Researcher: How does a nanobody grip a site where greasy side chains lie among acidic groups and exposed backbone? The target is a lipocalin/cytosolic fatty-acid binding domain-containing protein from Aphidius gifuensis.

Target sequence: MVPIIGKYFYDKSEGFEKYLSKIGVSIDGEAIKHIGQSKPELEVALLDDKYTITVTNGNKTIVNSFKLGEKFTETLPIGAVLETIVSTDNEKFTFVSTLPDGNSVIREYLFTLEGITVSLSEKKFGVKATRWYKRKN

Starting nanobody: QVQLVETGGGLVQPGGSLKLSCAASGSDLDLAYMGWYRQAPGKQRELVATMFGLFRIISEDSVKGRFTISRDNAKNTVYLQMNSLKPEDTAVYYCNARTPANLGKDYWGQGTQVTVSS

A model of the two together, with the target as the first chain:
Amino acid sequence: MVPIIGKYFYDKSEGFEKYLSKIGVSIDGEAIKHIGQSKPELEVALLDDKYTITVTNGNKTIVNSFKLGEKFTETLPIGAVLETIVSTDNEKFTFVSTLPDGNSVIREYLFTLEGITVSLSEKKFGVKATRWYKRKN
Amino acid sequence: QVQLVETGGGLVQPGGSLKLSCAASGSDLDLAYMGWYRQAPGKQRELVATMFGLFRIISEDSVKGRFTISRDNAKNTVYLQMNSLKPEDTAVYYCNARTPANLGKDYWGQGTQVTVSS
């Protein structure tokens, strides 16, 4: 069984800056580039039936807690606030969120022994990206 | 309870500019989204621009580069700067705001008329 609870650090991305640019225009012209070059750390915790994901990027920390199947307000490191529902299928956690224009953004976290593969997609434009995290020992 | 009040509409010649303002007041002003929609006669209401976090969603190419959205969180106010106005920009402009998902509620202003005509 692949452990899901634990700490992870950013490894690499493909297509992330283009993905962010397509789903929205940054207030700061350099913000998308900075976000795309960031190296966040993740911590996944579970208490009873509530998951908590803590994302640390430099001196900023974002904490989101949720129960599977229940809509919650998610704060992303980019400062966006999304309505999100999370479901699971074994080691895959699927986050489905709705942007203000009605577009659906989908983030699939596949947990492996090596870390997490995050597949990003969205329905309106068909853009995709992938991010990888390694398990922190 | 949130109330949104739009100001800044009016009649302007083609090529002119207007700045719309929308001030939010009331209780529970934890607004996740603030932005602007418009509705031209006989058309569906469409998104013009909205702000959420560090991102802006700006609608179709027809307004891109001409309209700028900004927000003053201390005043709970969102602005729409409209430059190089064209007759096709004629519409009622509505302010929109949303609370966080767990409290999920859309709020709308009464609208302000923008008319671009000689």

Modeller: Every structure and binding outcome here is computed, not measured. Numbering runs sequentially along each chain, without an antibody scheme.

Researcher: In the binder's CDR2, Phe52 rests on target Ala80, Leu99 and Pro100, Phe55 on target Ile78, and Arg56 grazes target Gly24 through Ser26. Which way do Phe52 to Ile, Phe55 to Arg and Arg56 to Tyr push binding?

Modeller: Sharply downward, by prediction. No reliable pose emerges, perhaps because both phenyl rings leave a nonpolar patch.

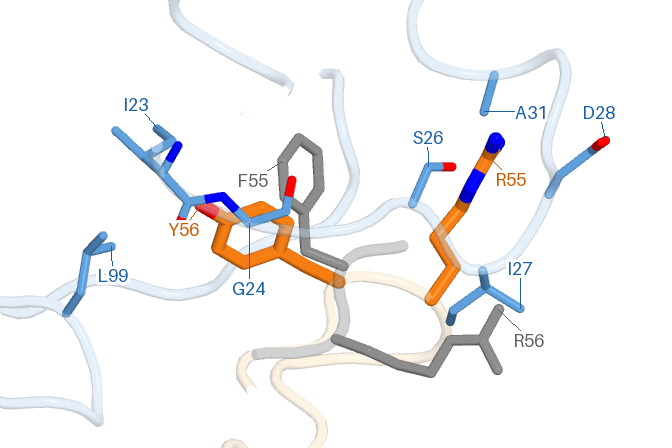
Phe55 to Arg and Arg56 to Tyr, overlaid on the earlier pose near target Ser26 and Ile27, with old side chains gray, new ones orange and target residues blue. Throughout, dashed lines are the polar contacts of just the one model drawn; the text follows the consensus of the predictions, so the two can differ.

Researcher: CDR3's Gly104 and Lys105 make no lasting contact. Would skipping Gly104 to Ser with Lys105 to Arg mean missing a better binder?

Modeller: Yes, predicted binding improves greatly, so both carry forward. Ser104 brushes target Glu83, while Arg105 stays free. Binder Pro100's backbone now hydrogen-bonds to target Thr73, and Leu103 settles on target Val81 and Leu82, though binder Ala32 loses its contact. Serine, less flexible than glycine, may steady the loop.

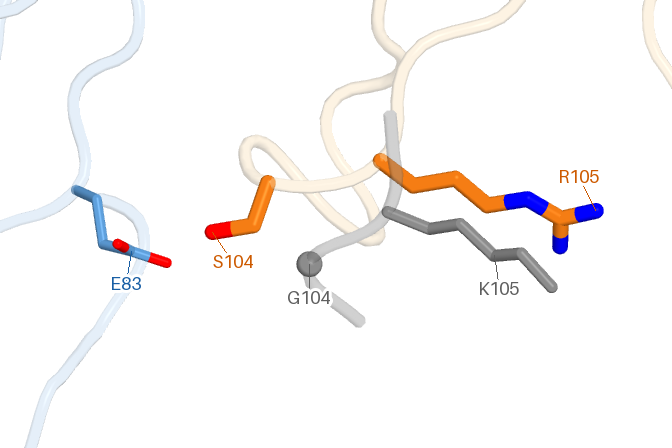
Gly104 to Ser and Lys105 to Arg, with target Glu83.

Researcher: Phe55 now meets target Ile27 and Ile78, and Arg56 skims target Gly24 through Asp28. Should Phe55 to Val with Arg56 to Leu bind less well?

Modeller: Yes, far weaker binding is anticipated, with no dependable pose. Valine may be too short to span those isoleucines.

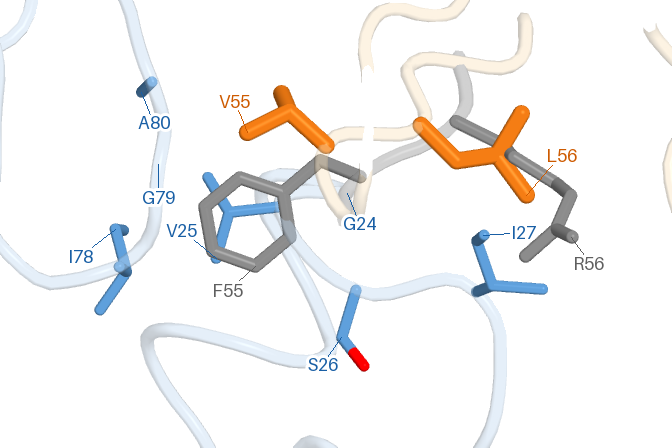
Phe55 to Val and Arg56 to Leu, near target Ile27 and Ile78.

Researcher: CDR2's Ile57 touches target Leu99, Pro100 and Asp101; binder Pro100 bonds to target Thr73; Arg105 is free. Are Ile57 to Leu, Pro100 to Leu and Arg105 to Lys tolerated?

Modeller: Yes, and predicted affinity improves, making this the best design so far. Leu57 additionally reaches target Gly24, and Leu100 lies against target Val81. Binder Tyr37 and Leu54 gain hydrogen bonds to the target backbone at Pro100 and Ile78, respectively. The new leucines may fit more snugly, though neither is tested alone.

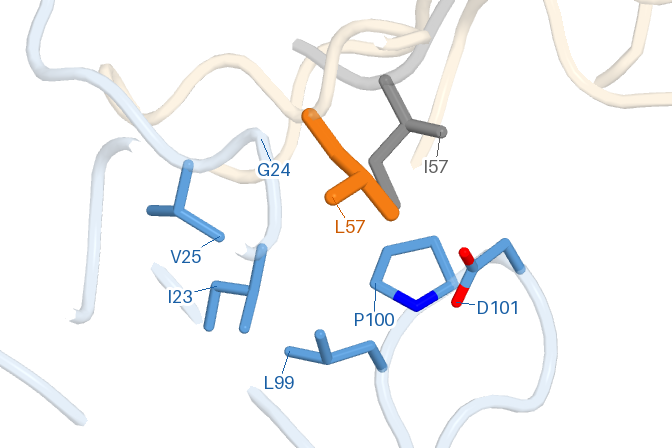
Ile57 to Leu, near target Gly24, Leu99 and Pro100.

Researcher: CDR1's Tyr33 hydrogen-bonds to target Val81's backbone and leans on target Val81 and Pro100; CDR3's Arg98 grazes that proline. Where do Tyr33 to Ser and Arg98 to Gly send binding?

Modeller: Far downward in the prediction, leaving the pose uncertain. Serine probably cannot match tyrosine's reach or surface.

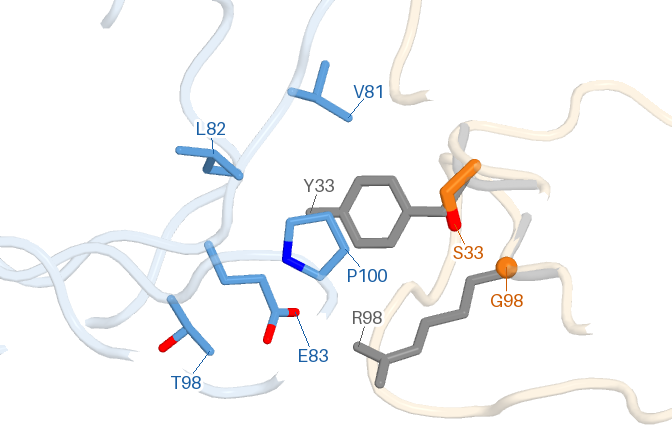
Tyr33 to Ser and Arg98 to Gly, overlaid on the earlier pose near target Val81 and Pro100.

Researcher: CDR2's Leu54 bonds backbone to backbone with target Asp28 and Ile78 and contacts target Ala31 and Ile78; Leu100 meets target Val81. Would dropping Leu54 to Tyr with Leu100 to Met forfeit an improvement?

Modeller: No, predicted binding is about the same, so the leucines stay. Both replacements preserve those contacts, and Tyr54 adds packing against target Asp28 and Glu30. The backbone bonds may matter more than extra surface.

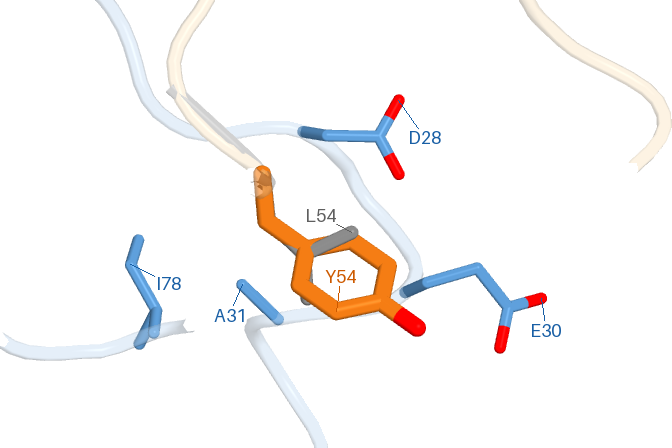
Leu54 to Tyr, near target Asp28, Glu30 and Ile78.

Researcher: Tyr33 holds target Val81. Phe52 now covers target Ala80, Leu82 and Pro100, and Phe55 target Val25, Ile27, Ile78 and Ala80. Would Tyr33 to Phe, Phe52 to Tyr and Phe55 to Gly weaken binding?

Modeller: Yes, a large loss is expected, with no credible placement. Removing Tyr33's hydrogen-bonding hydroxyl and Phe55's ring could each contribute.

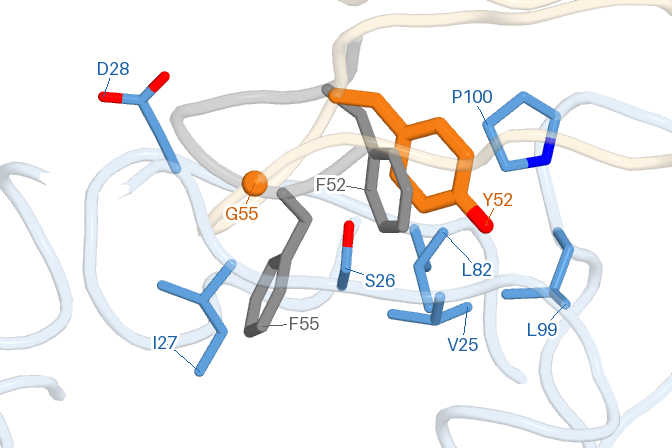
Phe52 to Tyr and Phe55 to Gly, overlaid on the earlier pose near target Ile27 and Leu82.

Researcher: Leu54 sits against target Ala31 and Ile78, and Leu103 against target Val81 through Glu83. Is Leu54 to Phe with Leu103 to Tyr tolerated?

Modeller: No, modelled affinity falls steeply. Phe54 touches target Ile35 and Ile78 but loses the backbone bonds. Tyr103 adds contact with target Thr73 and bonds to target Val81's backbone, while binder Tyr33 loses its hold there. The tyrosines may compete.

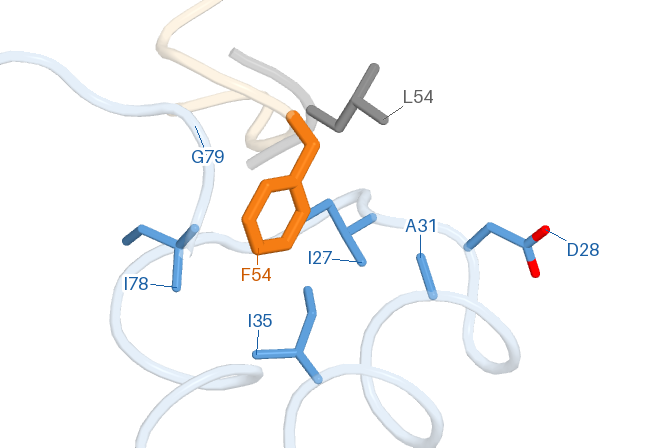
Leu54 to Phe, near target Ile35 and Ile78.

Researcher: Arg56 now pairs backbones with target Ser26 and forms a salt bridge with target Asp28; Tyr33 and Phe55 cover the target's Val81 and Ile78 patches. Which way do Tyr33 to Trp, Phe55 to Leu and Arg56 to Lys move binding?

Modeller: Steeply down, as computed, with no settled pose. Preserving chemical class may not preserve the necessary shape.

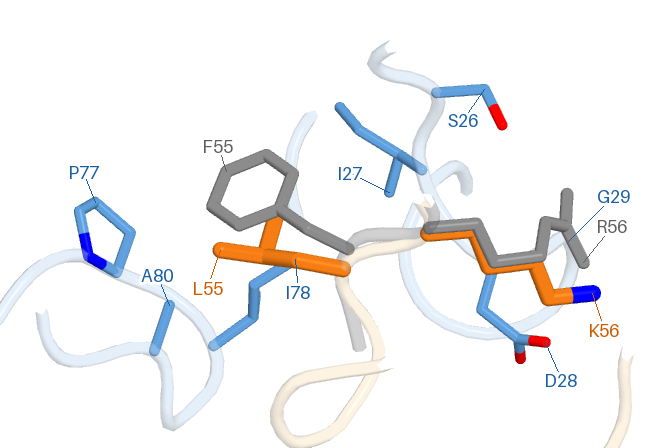
Phe55 to Leu and Arg56 to Lys, overlaid on the earlier pose near target Asp28 and Ile78.

Researcher: CDR1's Leu29 and CDR3's Ala101 lack stable contacts; Ser104 now hydrogen-bonds to target Glu83. Would omitting Leu29 to Val, Ala101 to Arg and Ser104 to Gly cost me a better binder?

Modeller: No, comparable binding is predicted, and none is kept. Val29 and Arg101 stay free, Gly104 merely brushes target Glu83, and binder Tyr37 loses its bond. The Ser104 and Tyr37 bonds therefore seem dispensable here.

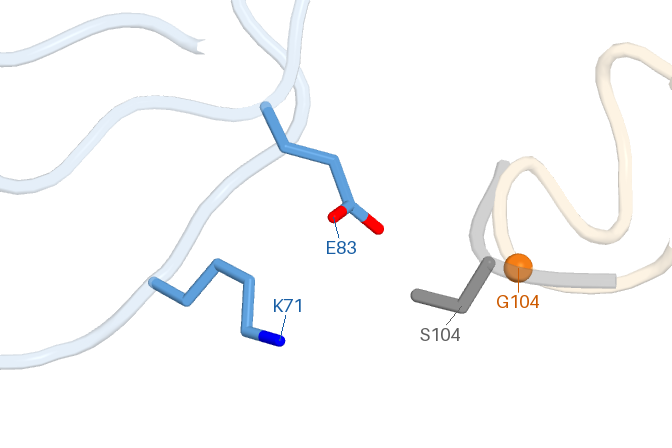
Ser104 to Gly, with target Lys71 and Glu83.

Researcher: Binder Tyr33, Phe52 and Leu57 all touch target Pro100. Would you anticipate weaker binding from Tyr33 to Ser, Phe52 to Tyr and Leu57 to Ile?

Modeller: Yes, far weaker by prediction, with no trustworthy pose. Ile57 worked in earlier models, so suspicion falls mainly on the other changes.

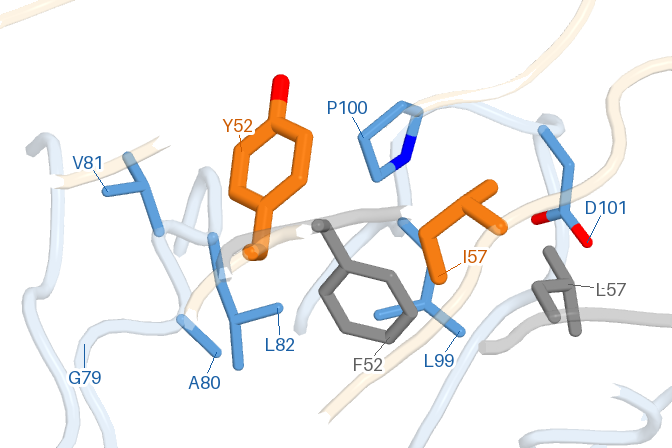
Phe52 to Tyr and Leu57 to Ile, near target Leu82 and Pro100.

Researcher: Phe52 and Phe55 share target Ala80, and Ser104 bonds to target Glu83. Can the binder tolerate Phe52 to Tyr, Phe55 to Leu and Ser104 to Gly?

Modeller: No, predicted affinity drops greatly and the pose is unresolved. Since Gly104 was tolerated before, the CDR2 changes are likelier causes.

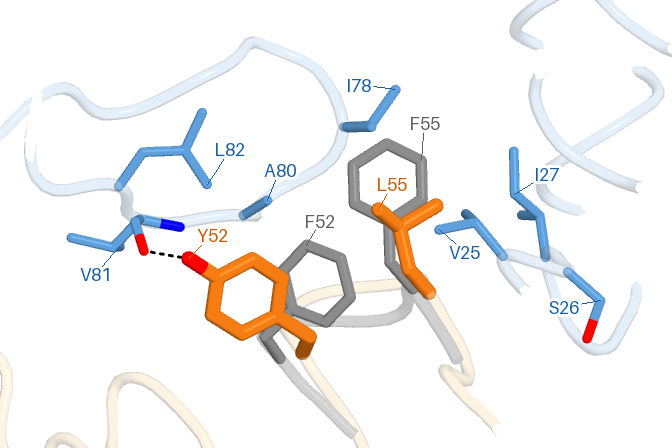
Phe52 to Tyr and Phe55 to Leu, near target Ile78 and Ala80.

Researcher: CDR2's Gly53 skims target Ile78 through Ala80, Phe55 covers the adjoining nonpolar patch, and Leu103 meets target Val81 through Glu83. Where do Gly53 to Phe, Phe55 to Tyr and Leu103 to Ser take binding?

Modeller: Far lower in the model, without a convincing pose. Bulk replacing glycine may crowd the loop, while the other changes put hydroxyls against greasy surfaces.

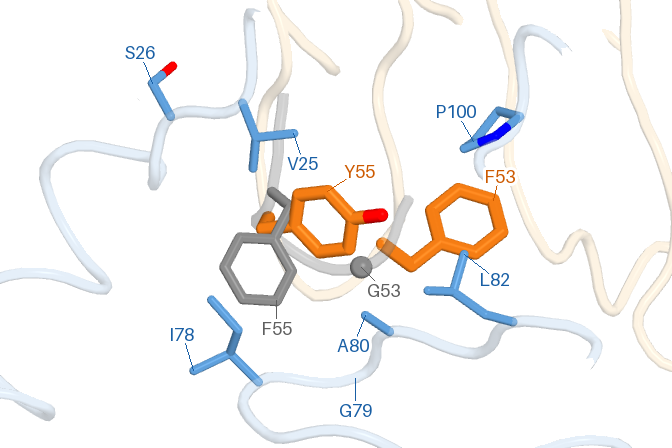
Phe55 to Tyr and Gly53 to Phe, overlaid on the earlier pose near target Ile78 and Gly79.

Researcher: Binder Gly53, Leu54 and Phe55 gather around target Ile78. Would I miss an improvement by dropping Gly53 to Gln, Leu54 to Phe and Phe55 to Ser?

Modeller: No, drop them; predicted binding declines sharply. With no firm pose, lost hydrophobic cover is only a plausible explanation.

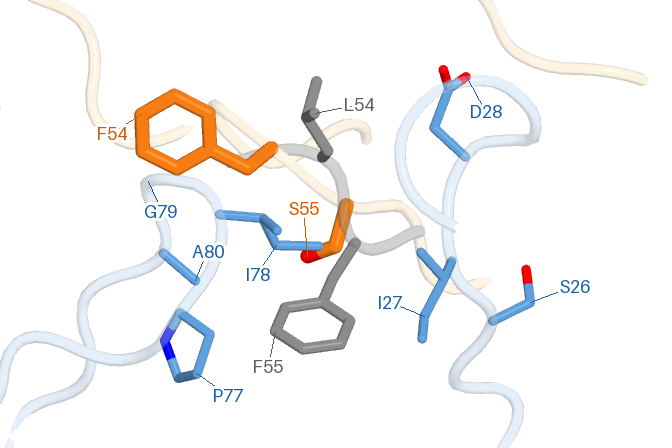
Phe55 to Ser and Leu54 to Phe, overlaid on the earlier pose near target Ile27 and Ile78.

Researcher: Tyr33 and Leu103 share target Val81, and Gly53 grazes target Gly79. Should Tyr33 to Gln, Gly53 to Trp and Leu103 to Lys bind less well?

Modeller: Yes, much weaker binding is expected. Gln33 retains the hydrogen bond without the packing, Trp53 brushes target Lys60 and Ile78, and Lys103 moves to target Asn64 and Thr73. The pose shifts, breaking binder Leu54's bond to target Ile78. The new contacts apparently cannot replace the old fit.

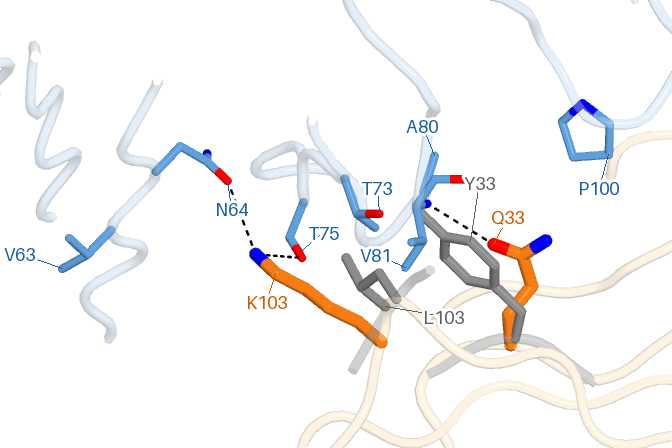
Leu103 to Lys and Tyr33 to Gln, with the old binder overlaid on the new pose near target Asn64 and Val81.

Researcher: Phe52 contacts target Ala80, Leu82 and Pro100, Leu100 contacts target Val81, and Ala101 is free. Are Phe52 to Tyr, Leu100 to Pro and Ala101 to Arg tolerated?

Modeller: No, predicted affinity falls. Tyr52 keeps the same partners, Arg101 stays free, and Arg98 gains a bond to target Pro100's backbone. Binder Pro100 only grazes target Thr73, so lost leucine packing may contribute, as may the added hydroxyl.

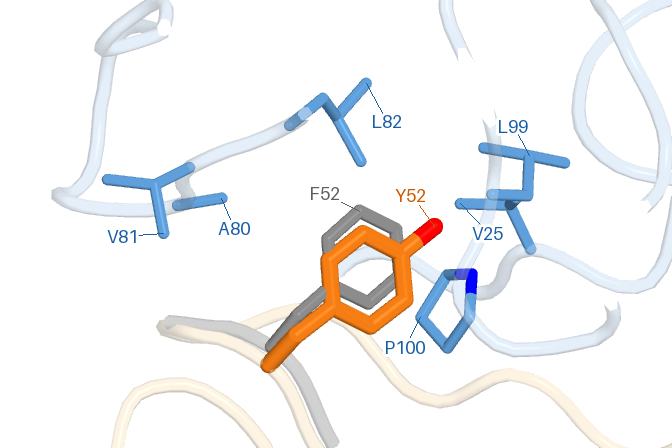
Phe52 to Tyr, near target Ala80, Leu82 and Pro100.

Researcher: Which design comes out best overall?

Modeller: The one carrying Ile57 to Leu, Pro100 to Leu and Gly104 to Ser. It is predicted to bind far better than the start, with a confidently modelled interface.

Final sequence: QVQLVETGGGLVQPGGSLKLSCAASGSDLDLAYMGWYRQAPGKQRELVATMFGLFRLISEDSVKGRFTISRDNAKNTVYLQMNSLKPEDTAVYYCNARTLANLSKDYWGQGTQVTVSS

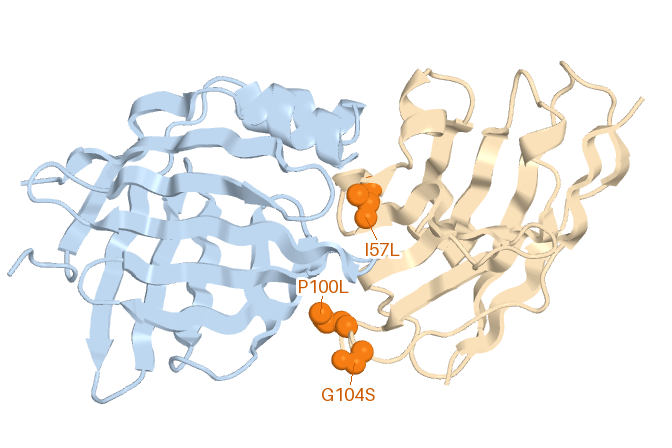
The final complex, with the target pale blue, the binder pale orange and side chains differing from the start as orange spheres.

Researcher: What does this target want from a binder?

Modeller: The predictions favor nonpolar packing framed by backbone hydrogen bonds. In CDR2, that means phenyl rings at 52 and 55 around target Ala80, a tiny Gly53, and Leu57 beside target Leu99. The backbones of binder Leu54, Arg56 and Ile58 pair with target Asp28, Ser26 and Gly24, and Arg56 offers that aspartate a positive charge.

Around target Val81, they favor Tyr33, supplying both ring and hydroxyl, and aliphatic side chains in CDR3: leucine or methionine at 100 and leucine at 103. Binder position 54 also accepts tyrosine, and 104 accepts glycine.

They argue against replacing Tyr33, Phe52 or Phe55, enlarging Gly53, or putting polar groups at 103. Those changes always come with others, so each individual penalty remains an inference.